# Nanobody Changes Against Ribonuclease VapC: Questions and Answers

The target is ribonuclease VapC from Verrucomicrobiota, shown here as a sequence that may be one domain of it.

Target: MSKDLLLDTSVVIGHLRGSIDVLALANHQEELFLPLVALGELYKGALASNRPEHNRREIDDFLLIAGLLHPDSATADAYAYISVQLKCKGVPIPENDIWIAAVALECNMPLATRDAHFRKVDGLELIFW

Starting nanobody, numbered sequentially like the target: QVQLQESGGGLVQPGGSLRLSCAASGSVKTIDVMGWYRQVPGKERELVATINNDGITDFADSARGRFTISRGNAKNTVYLQMNNLKPEDTAVYYCWSKRLGARGKETWGQGTQVTVSS

Backbone model:
């Protein structure tokens, strides 16, 4: 049974640096998606790097194999739900991770990540690479 | 997981009009393009019209000028307005979508019958 797969920033960084092979690991997935917040983190990393234009080009090439998902009001509803849940549990995670998790929950899509923070979000299907 | 549900088909006289609707549900944020195909028994499905997220439309030659495609205010619903219908427009009409991403996977509705006869 194949499912769509949402990728976070850490997985894409691992792919671009060669420590993981997203295409090999995701060969059973229907489609790969990247949330806009994760793209922002990738672009920020490229601007701060010693090879900003090269790294930007690699990120843009990655968008040829992953669809880019934009937040909207349904994403904001999921964000609010997750934020309150985490506050009630006393286990905060970085704000950008909440937005990434919100897209995954909104779309009922497993999230591929290297970041254990996401375990704190109830209802999120995680795949660790 | 996108699901598509068509409605609006039926029987109409030549020269008449019908409006087809398609409602998308599920992970609708992933949709790139929606549209309509049709199939006459014994033939392959053929494109009728598409509309993308920017509202850019495309039409098969047989539909151009007679059909229009639009999105509803809900954004996950697409309409096909079919005017000046002819017997050769008789077919099963399928809502169709293509998703974002490299594979561009397609999703099809169950189809709605349009019959144009005197």
């Amino acid at each position: 049974m194949s499912k769509d797969l949402l990728l976070d920033t850490s997985v894409v960084i691992g792919h671009l640096r060669g420590s993981i092979d997203v295409l090999a690991l995701a060969n059973h997935q229907e489609e790969l998606f990247l949330p806009l917040v994760a793209l922002g983190e990738l672009y920020k990393g490229a601007l701060a790097s010693n090879r900003p234009e090269h790294n930007r080009r690699e990120i843009d090439d990655f968008l040829l194999i992953a669809g880019l998902l934009h937040p909207d009001s349904a994403t904001a509803d999921a964000y609010a739900y997750i934020s309150v849940q985490l506050k009630c549990k006393g286990v905060p995670i970085p704000e950008n991770d909440i937005w990434i998790a919100a897209v995954a929950l909104e779309c009922n899509m497993p999230l591929a990540t290297r970041d254990a923070h996401f375990r704190k979000v109830d209802g999120l299907e995680l795949i660790f690479w | 997981q996108v699901q598509l549900q068509e409605s609006g088909g039926g029987l109409v006289q030549p020269g008449g009009s019908l409006r087809l609707s398609c409602a998308a549900s599920g992970s609708v944020k992933t949709i790139d393009v929606m549209g309509w195909y049709r199939q006459v028994p014994g033939k392959e499905r053929e494109l009728v019209a598409t509309i993308n997220n920017d509202g850019i439309t495309d039409f098969a030659d047989s539909a151009r000028g007679r059909f229009t495609i639009s999105r509803g205010n809900a954004k996950n619903t697409v309409y096909l307005q079919m005017n000046n219908l002819k017997p050769e427009d008789t077919a099963v009409y399928y809502c169709w979508s293509k998703r974002l991403g490299a594979r561009g996977k397609e999703t099809w509705g169950q189809g709605t019958q349009v019959t144009v006869s005197s």

Every gain, loss and neutral result described below is a computed estimate, as are the structures; none has been measured.

## 1. G104N

What happens when Gly104, in the binder's CDR3 loop, becomes asparagine? The change is predicted to be harmless, and the running best stays the starting design. Gly104 meets the target through a backbone hydrogen bond to target Glu31, and Asn104 keeps it. Binder Lys105 also picks up a salt bridge with target Asp4, with no predicted benefit overall. The side chain at 104 seems to matter little here, probably because the backbone makes the contact.

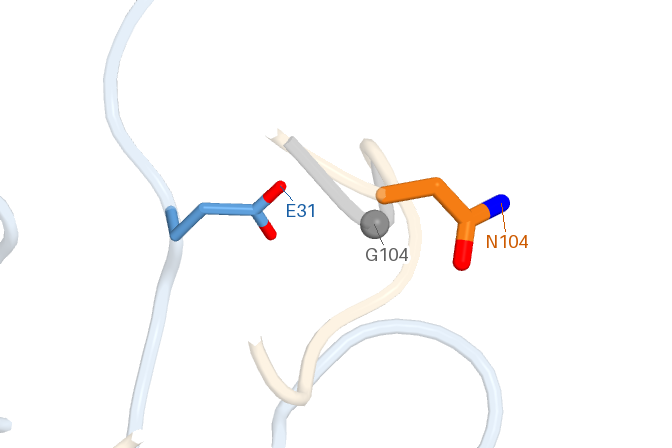
Close-up of G104N beside target Glu31, with the old side chain in gray, the new one in orange and the target's residues in blue. In every panel, a dashed line is a polar contact in that particular model; the text counts only contacts that most of the models share.

## 2. L100V

Leu100 is also in CDR3. Does trimming it to valine alter binding? Predicted binding is about the same, so leucine stays in the running best. Leu100 only grazes a patch around target Phe33, Gly67, Leu68 and Leu69, while Val100 settles against Phe33 and Gly67. Both side chains are nonpolar, which may be why the exchange is neutral.

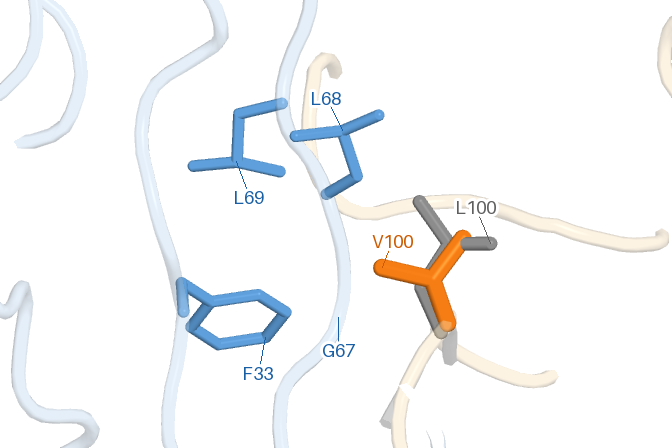
Close-up of L100V with target Phe33, Gly67, Leu68 and Leu69.

## 3. S27M + T30Y + R99K

Two changes fall in CDR1 and one in CDR3. How does this variant compare with the running best? It is predicted to bind far worse, and none of the three is kept. In the running best, Ser27 touches target Cys107, Thr30 rests on Phe33, and Arg99 forms a salt bridge with Asp4. The model finds no reliable placement for the variant, so its new contacts can't be read. Lysine keeps the positive charge of Arg99, but with three changes made together, no single culprit can be named.

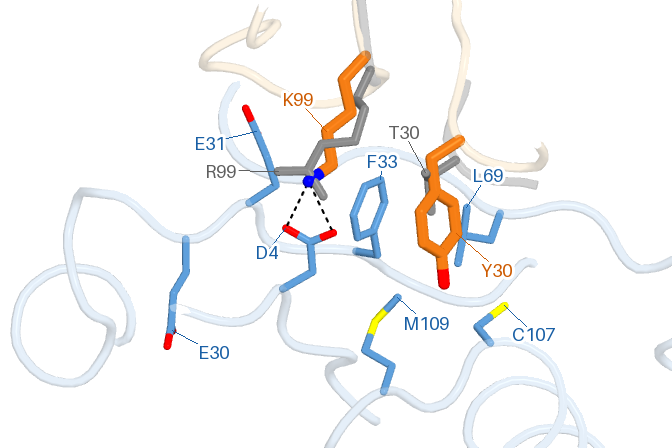
Close-up of T30Y and R99K with target Asp4, Glu30, Glu31, Phe33, Leu69, Cys107 and Met109.

## 4. R103I

What if the long, charged Arg103 of CDR3 becomes isoleucine? Predicted binding is stronger, and R103I joins the running best. Arg103 uses its side chain to hydrogen-bond the backbone of target Gln29 and Glu30, and it also lies against Glu30 and Glu31. Ile103 gives up those side-chain bonds but packs on Gln29 and Glu31, and its own backbone still bonds to Glu31. Binder Lys105 again gains a salt bridge with Asp4. A plausible reason is that a nonpolar side chain pays less than a charged one to sit against the target.

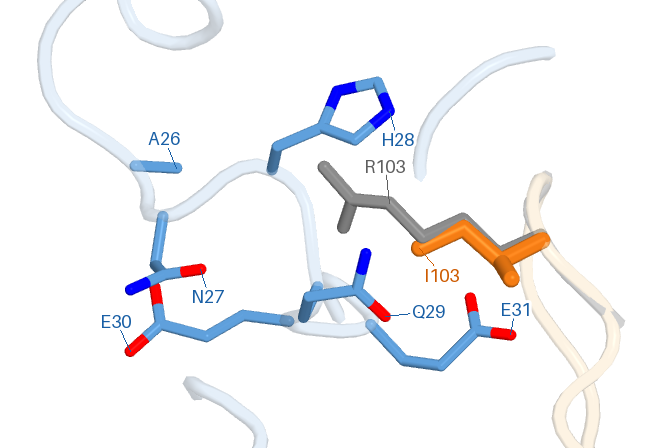
Close-up of R103I with target Ala26, Asn27, His28, Gln29, Glu30 and Glu31.

## 5. K29R + G101Y + I103L

Here CDR1 swaps one positive residue for another, while CDR3 gains a tyrosine and exchanges isoleucine for leucine. Is the variant an advance? No: it is predicted to be severely harmful, and the running best is unchanged. Lys29 had been well anchored, with salt bridges to target Asp72 and Glu106 and packing on Leu69, His70 and Cys107. Gly101 lay lightly near Glu31 and Phe33, and Ile103 packed on Gln29 and Glu31. No trustworthy arrangement emerges for the variant, so the loss can't be assigned to any one change.

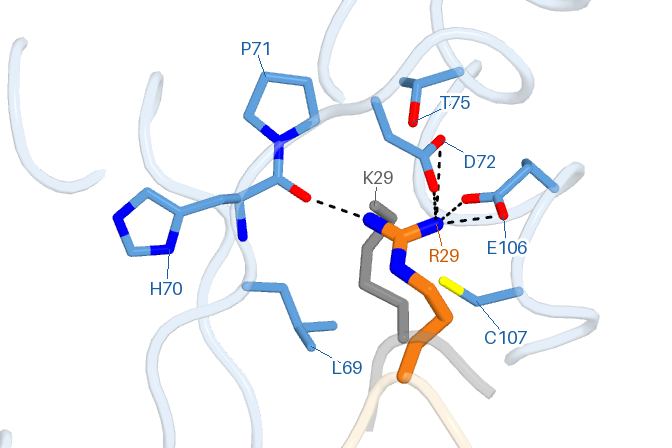
Close-up of K29R with target Leu69, His70, Pro71, Asp72, Thr75, Glu106 and Cys107.

## 6. S27N + L100K + A102L

One CDR1 change joins two in CDR3. What is their combined effect? The variant is predicted to bind better, and all three changes enter the running best. Asn27 keeps the contact with target Cys107 and adds a side-chain hydrogen bond to its backbone. Lys100 trades packing on Phe33 for a side-chain bond to the backbone of Leu68. Leu102 keeps the backbone bond to Glu31 and the packing on Ile65. Lys29 loses some contacts with His70 and Glu106. The new polar bonds may outweigh that, but the three changes' shares can't be separated.

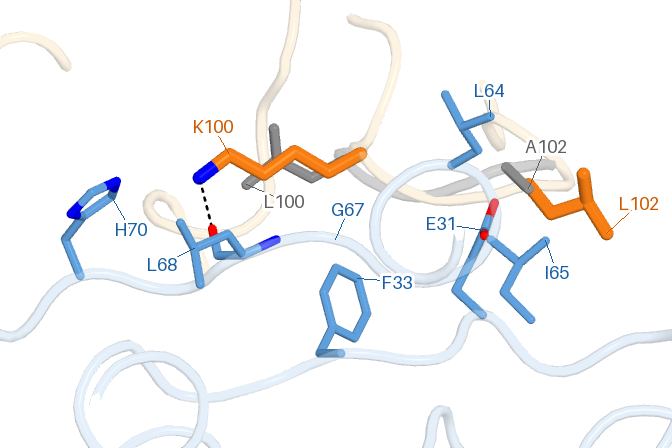
Close-up of L100K and A102L with target Glu31, Phe33, Leu64, Ile65, Gly67, Leu68 and His70.

## 7. N27H + I103L + G104S

Can histidine in CDR1, with leucine and serine in CDR3, improve on the running best? The variant is predicted to be far worse, and it is set aside. His27 actually gains contacts, reaching target Asp4, Met109 and the backbone of Cys107 and Asn108. In CDR3, however, Leu103 leaves Gln29, Glu30 and Glu31 for a light touch on Leu64 and Ile65, and the backbone bonds to Glu31 from positions 102, 103 and 104 all vanish. Losing that run of bonds probably costs more than His27 returns, though which change triggers it is unclear.

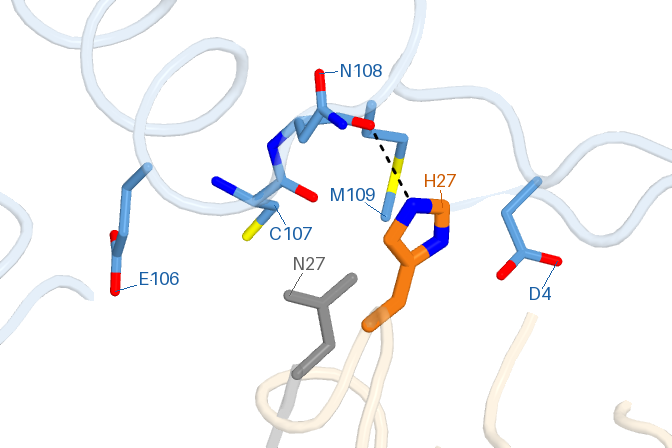
Close-up of N27H with target Asp4, Glu106, Cys107, Asn108 and Met109.

## 8. N27D + R99H + K100M

How does the running best respond to an acid at 27, histidine at 99 and methionine at 100? Predicted binding is far weaker, and the three changes are dropped. They replace Asn27, bonded to the backbone of target Cys107; Arg99, paired with Asp4; and Lys100, bonded to the backbone of Leu68. The variant's pose is too uncertain to interpret. An acid at 27 would put negative charge near target Asp4 and Glu106, a possible contributor, but the changes aren't tested apart.

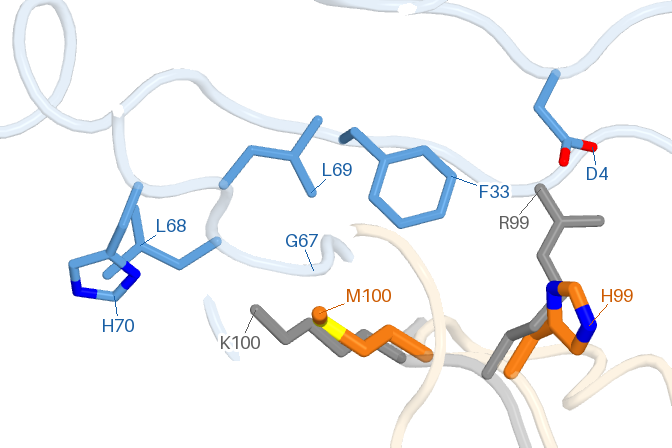
Close-up of R99H and K100M with target Asp4, Phe33, Gly67, Leu68, Leu69 and His70.

## 9. L102D

Suppose only Leu102, in CDR3, changes, becoming aspartate. Does the design tolerate it? This single change is predicted to be severely harmful, so leucine remains. Leu102 packs on target Ile65 while its backbone bonds to Glu31. With aspartate, the model no longer gives a dependable pose. The likely reason is charge: an acid is a poor partner for a nonpolar isoleucine and unwelcome near a glutamate.

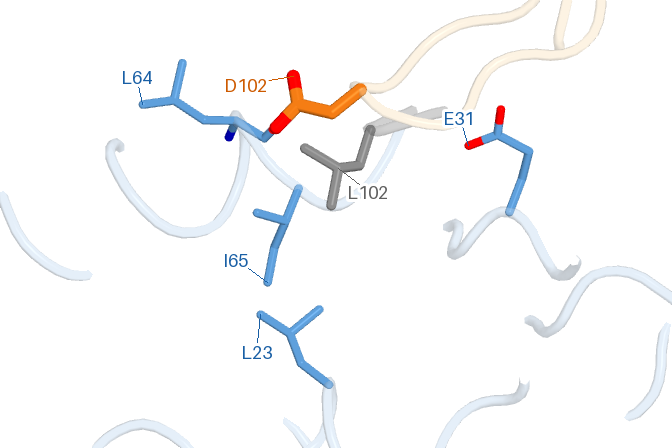
Close-up of L102D, laid onto the earlier design's pose, with target Leu23, Glu31, Leu64 and Ile65.

## 10. V33A + K100S + L102S

What if three side chains are cut down at once, one in CDR1 and two in CDR3? The variant is predicted to bind far worse, and the running best holds. Val33 has no steady target contact, nor does Ala33. Ser100 loses the bond to the backbone of target Leu68. Ser102 keeps the backbone bond to Glu31 and touches Ile65 and Leu32, even bonding to Leu32's backbone. Arg99 turns to Glu31, while Lys105 loses its salt bridge with Asp4. Less nonpolar surface at 102 may contribute, but the bundle hides each share.

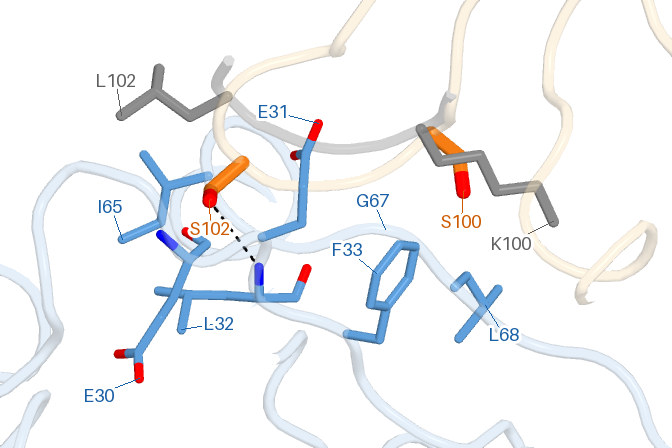
Close-up of K100S and L102S with target Glu30, Glu31, Leu32, Phe33, Ile65, Gly67 and Leu68.

## 11. T30Q

Thr30 sits in CDR1. Can the longer, polar glutamine replace it? Alone, this change is predicted to be strongly harmful, and threonine is retained. Yet both residues pack on target Phe33, so the listed contacts don't explain the size of the loss.

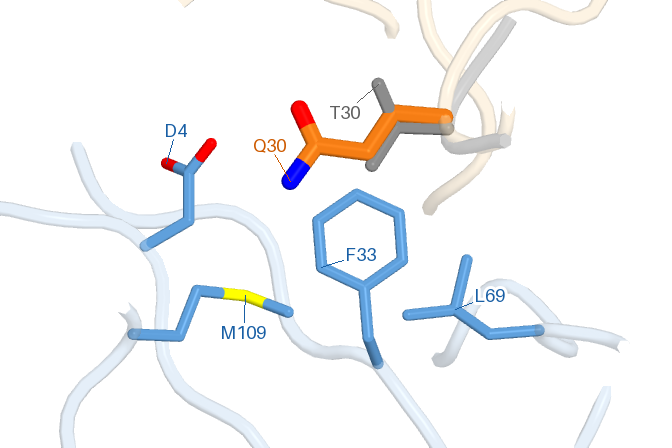
Close-up of T30Q with target Asp4, Phe33, Leu69 and Met109.

## 12. D32N + N52S + R99S

This variant touches CDR1, CDR2 and CDR3 together. Where does it land? It is predicted to bind better, and all three changes are carried forward. Positions 32 and 52 have no steady target contact before or after. Arg99 gives up its salt bridge with target Asp4, and Ser99 merely skims Glu31 and Phe33. The loss may be affordable because binder Lys105 also pairs with Asp4. The contacts don't show where the gain comes from, and no one change can claim it.

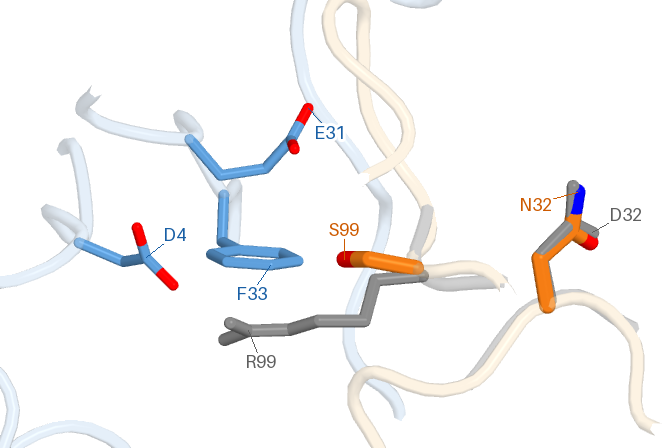
Close-up of D32N and R99S with target Asp4, Glu31 and Phe33.

## 13. G101S + G104M + K105A

Three neighbors in CDR3 change together. Does the loop still serve the running best? The variant is predicted to be far worse, and it is rejected. Ser101 gains packing on target Glu31 and Phe33 and a bond to the backbone of Leu32. Met104 packs on Ser2 and Glu31 but loses the backbone bond to Glu31. Ala105 loses the salt bridge with Asp4 and the bonds to Gln29 and Glu31, and Ile103 loses its backbone bond too. Alanine has no charge to offer Asp4, which probably accounts for part of the drop.

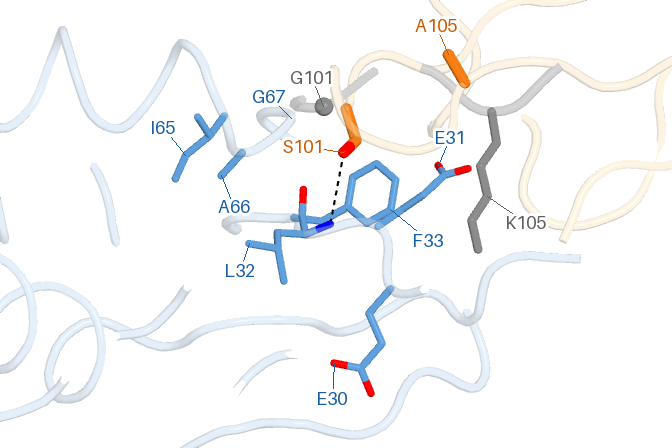
Close-up of G101S and K105A with target Glu30, Glu31, Leu32, Phe33, Ile65, Ala66 and Gly67.

## 14. G101F + L102K + I103D

What follows from placing an aromatic, a base and an acid side by side in CDR3? Predicted binding is far weaker, and the running best stands. Gly101 only brushes the target, but Leu102 packs on target Ile65, and Ile103 on Gln29, Glu30 and Glu31. The variant has no pose worth reading. Asp103 would bring negative charge toward two glutamates, a likely handicap, though the other changes may matter as much.

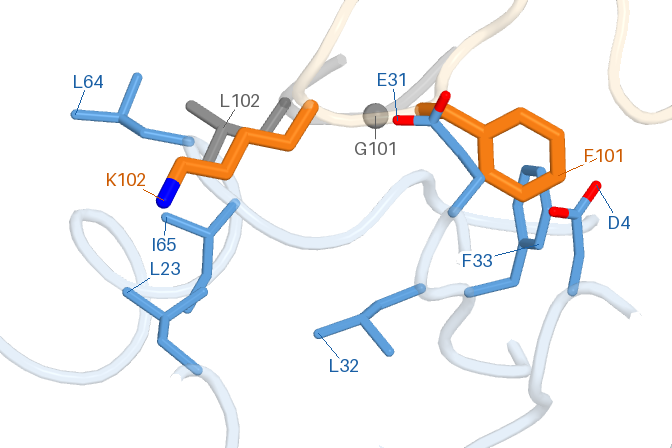
Close-up of G101F and L102K, laid onto the earlier design's pose, with target Asp4, Leu23, Glu31, Leu32, Phe33, Leu64 and Ile65.

## 15. S99H

Would histidine do better than serine at position 99 of CDR3? It is predicted to bind worse, a plain loss rather than a drastic one, so Ser99 stays. Serine lightly touches target Glu31 and Phe33, while His99 makes no steady contact. Histidine's greater bulk may fit less easily, but contacts this faint explain little.

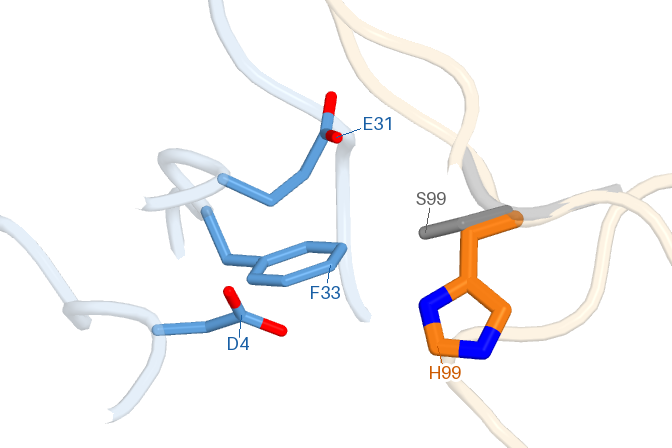
Close-up of S99H with target Asp4, Glu31 and Phe33.

## 16. K29R + G101K + G104S

Can the running best accept arginine at 29 in CDR1 along with lysine and serine in CDR3? The variant is predicted to be severely harmful and is not adopted. Lys29 pairs with target Asp72 and Glu106 and packs on Leu69 and Cys107, while Gly104 supplies a backbone bond to Glu31. The model can't place the variant with confidence. Arginine preserves the charge, so charge alone doesn't explain the result, and the three effects stay entangled.

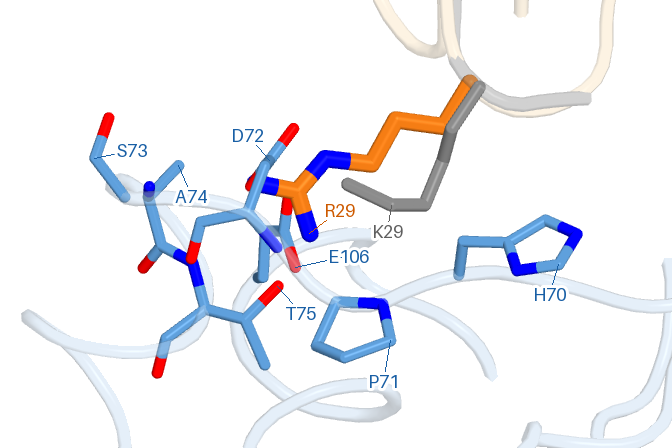
Close-up of K29R, laid onto the earlier design's pose, with target His70, Pro71, Asp72, Ser73, Ala74, Thr75 and Glu106.

## 17. K29F + I103Y + G104A

What if Lys29 becomes aromatic, with tyrosine and alanine at 103 and 104? Predicted binding is much weaker, and the running best is kept. Phe29 still packs on target Leu69, Glu106 and Cys107 but loses both salt bridges. Tyr103 and Ala104 retain the contacts of the residues they replace. The missing positive charge beside Asp72 and Glu106 is the clearest visible loss, though the other two changes can't be excluded.

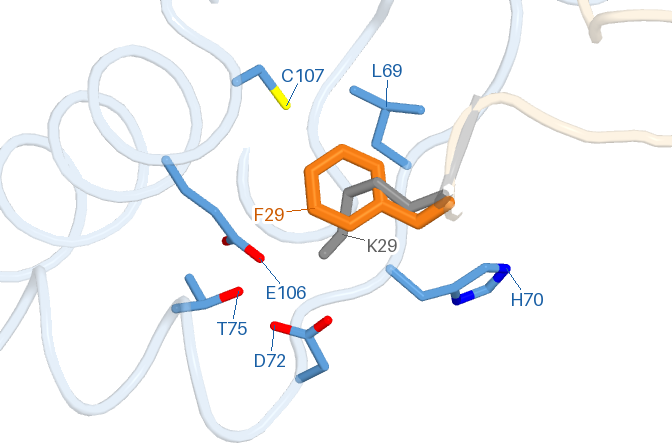
Close-up of K29F with target Leu69, His70, Asp72, Thr75, Glu106 and Cys107.

The overall best is therefore the variant from question 12, predicted to bind far better than the start. It carries S27N, D32N, N52S, R99S, L100K, A102L and R103I.

Final nanobody: QVQLQESGGGLVQPGGSLRLSCAASGNVKTINVMGWYRQVPGKERELVATISNDGITDFADSARGRFTISRGNAKNTVYLQMNNLKPEDTAVYYCWSKSKGLIGKETWGQGTQVTVSS

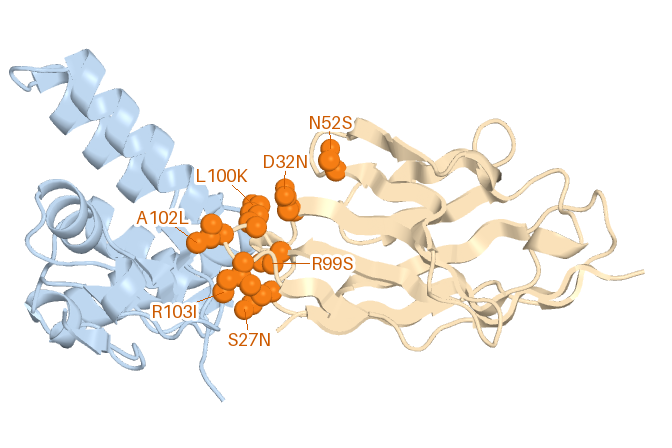
The whole final complex, with the target in pale blue, the binder in pale orange and the side chains that differ from the start as orange spheres.

## What this target wants from a binder

The predictions favor a CDR3 that lies along target Gln29 to Glu31, with backbone bonds to Glu31 from positions 102 to 105. Position 102 favors a nonpolar side chain against Ile65; aspartate, tested alone, is strongly disfavored. At 103, isoleucine beats arginine, while leucine, tyrosine and aspartate appear only in losing bundles. Lysine at 105 suits Asp4, and lysine at 100 can reach the backbone of Leu68, though its benefit was never isolated.

In CDR1, the predictions favor Lys29 between Asp72 and Glu106, Asn27 at Cys107, and Thr30 on Phe33. Only the threonine has support from a single change, the costly T30Q.

Position 99 does not need a charge in the final setting, and serine is preferred to histidine. Gly104 tolerated asparagine in the starting design, but serine, methionine and alanine came only in losing groups. So did every replacement of Gly101, which makes glycine the cautious choice. Above all, the predictions advise against adding acids near Glu30 and Glu31, and against giving up the backbone bonds to Glu31 for new side-chain contacts elsewhere.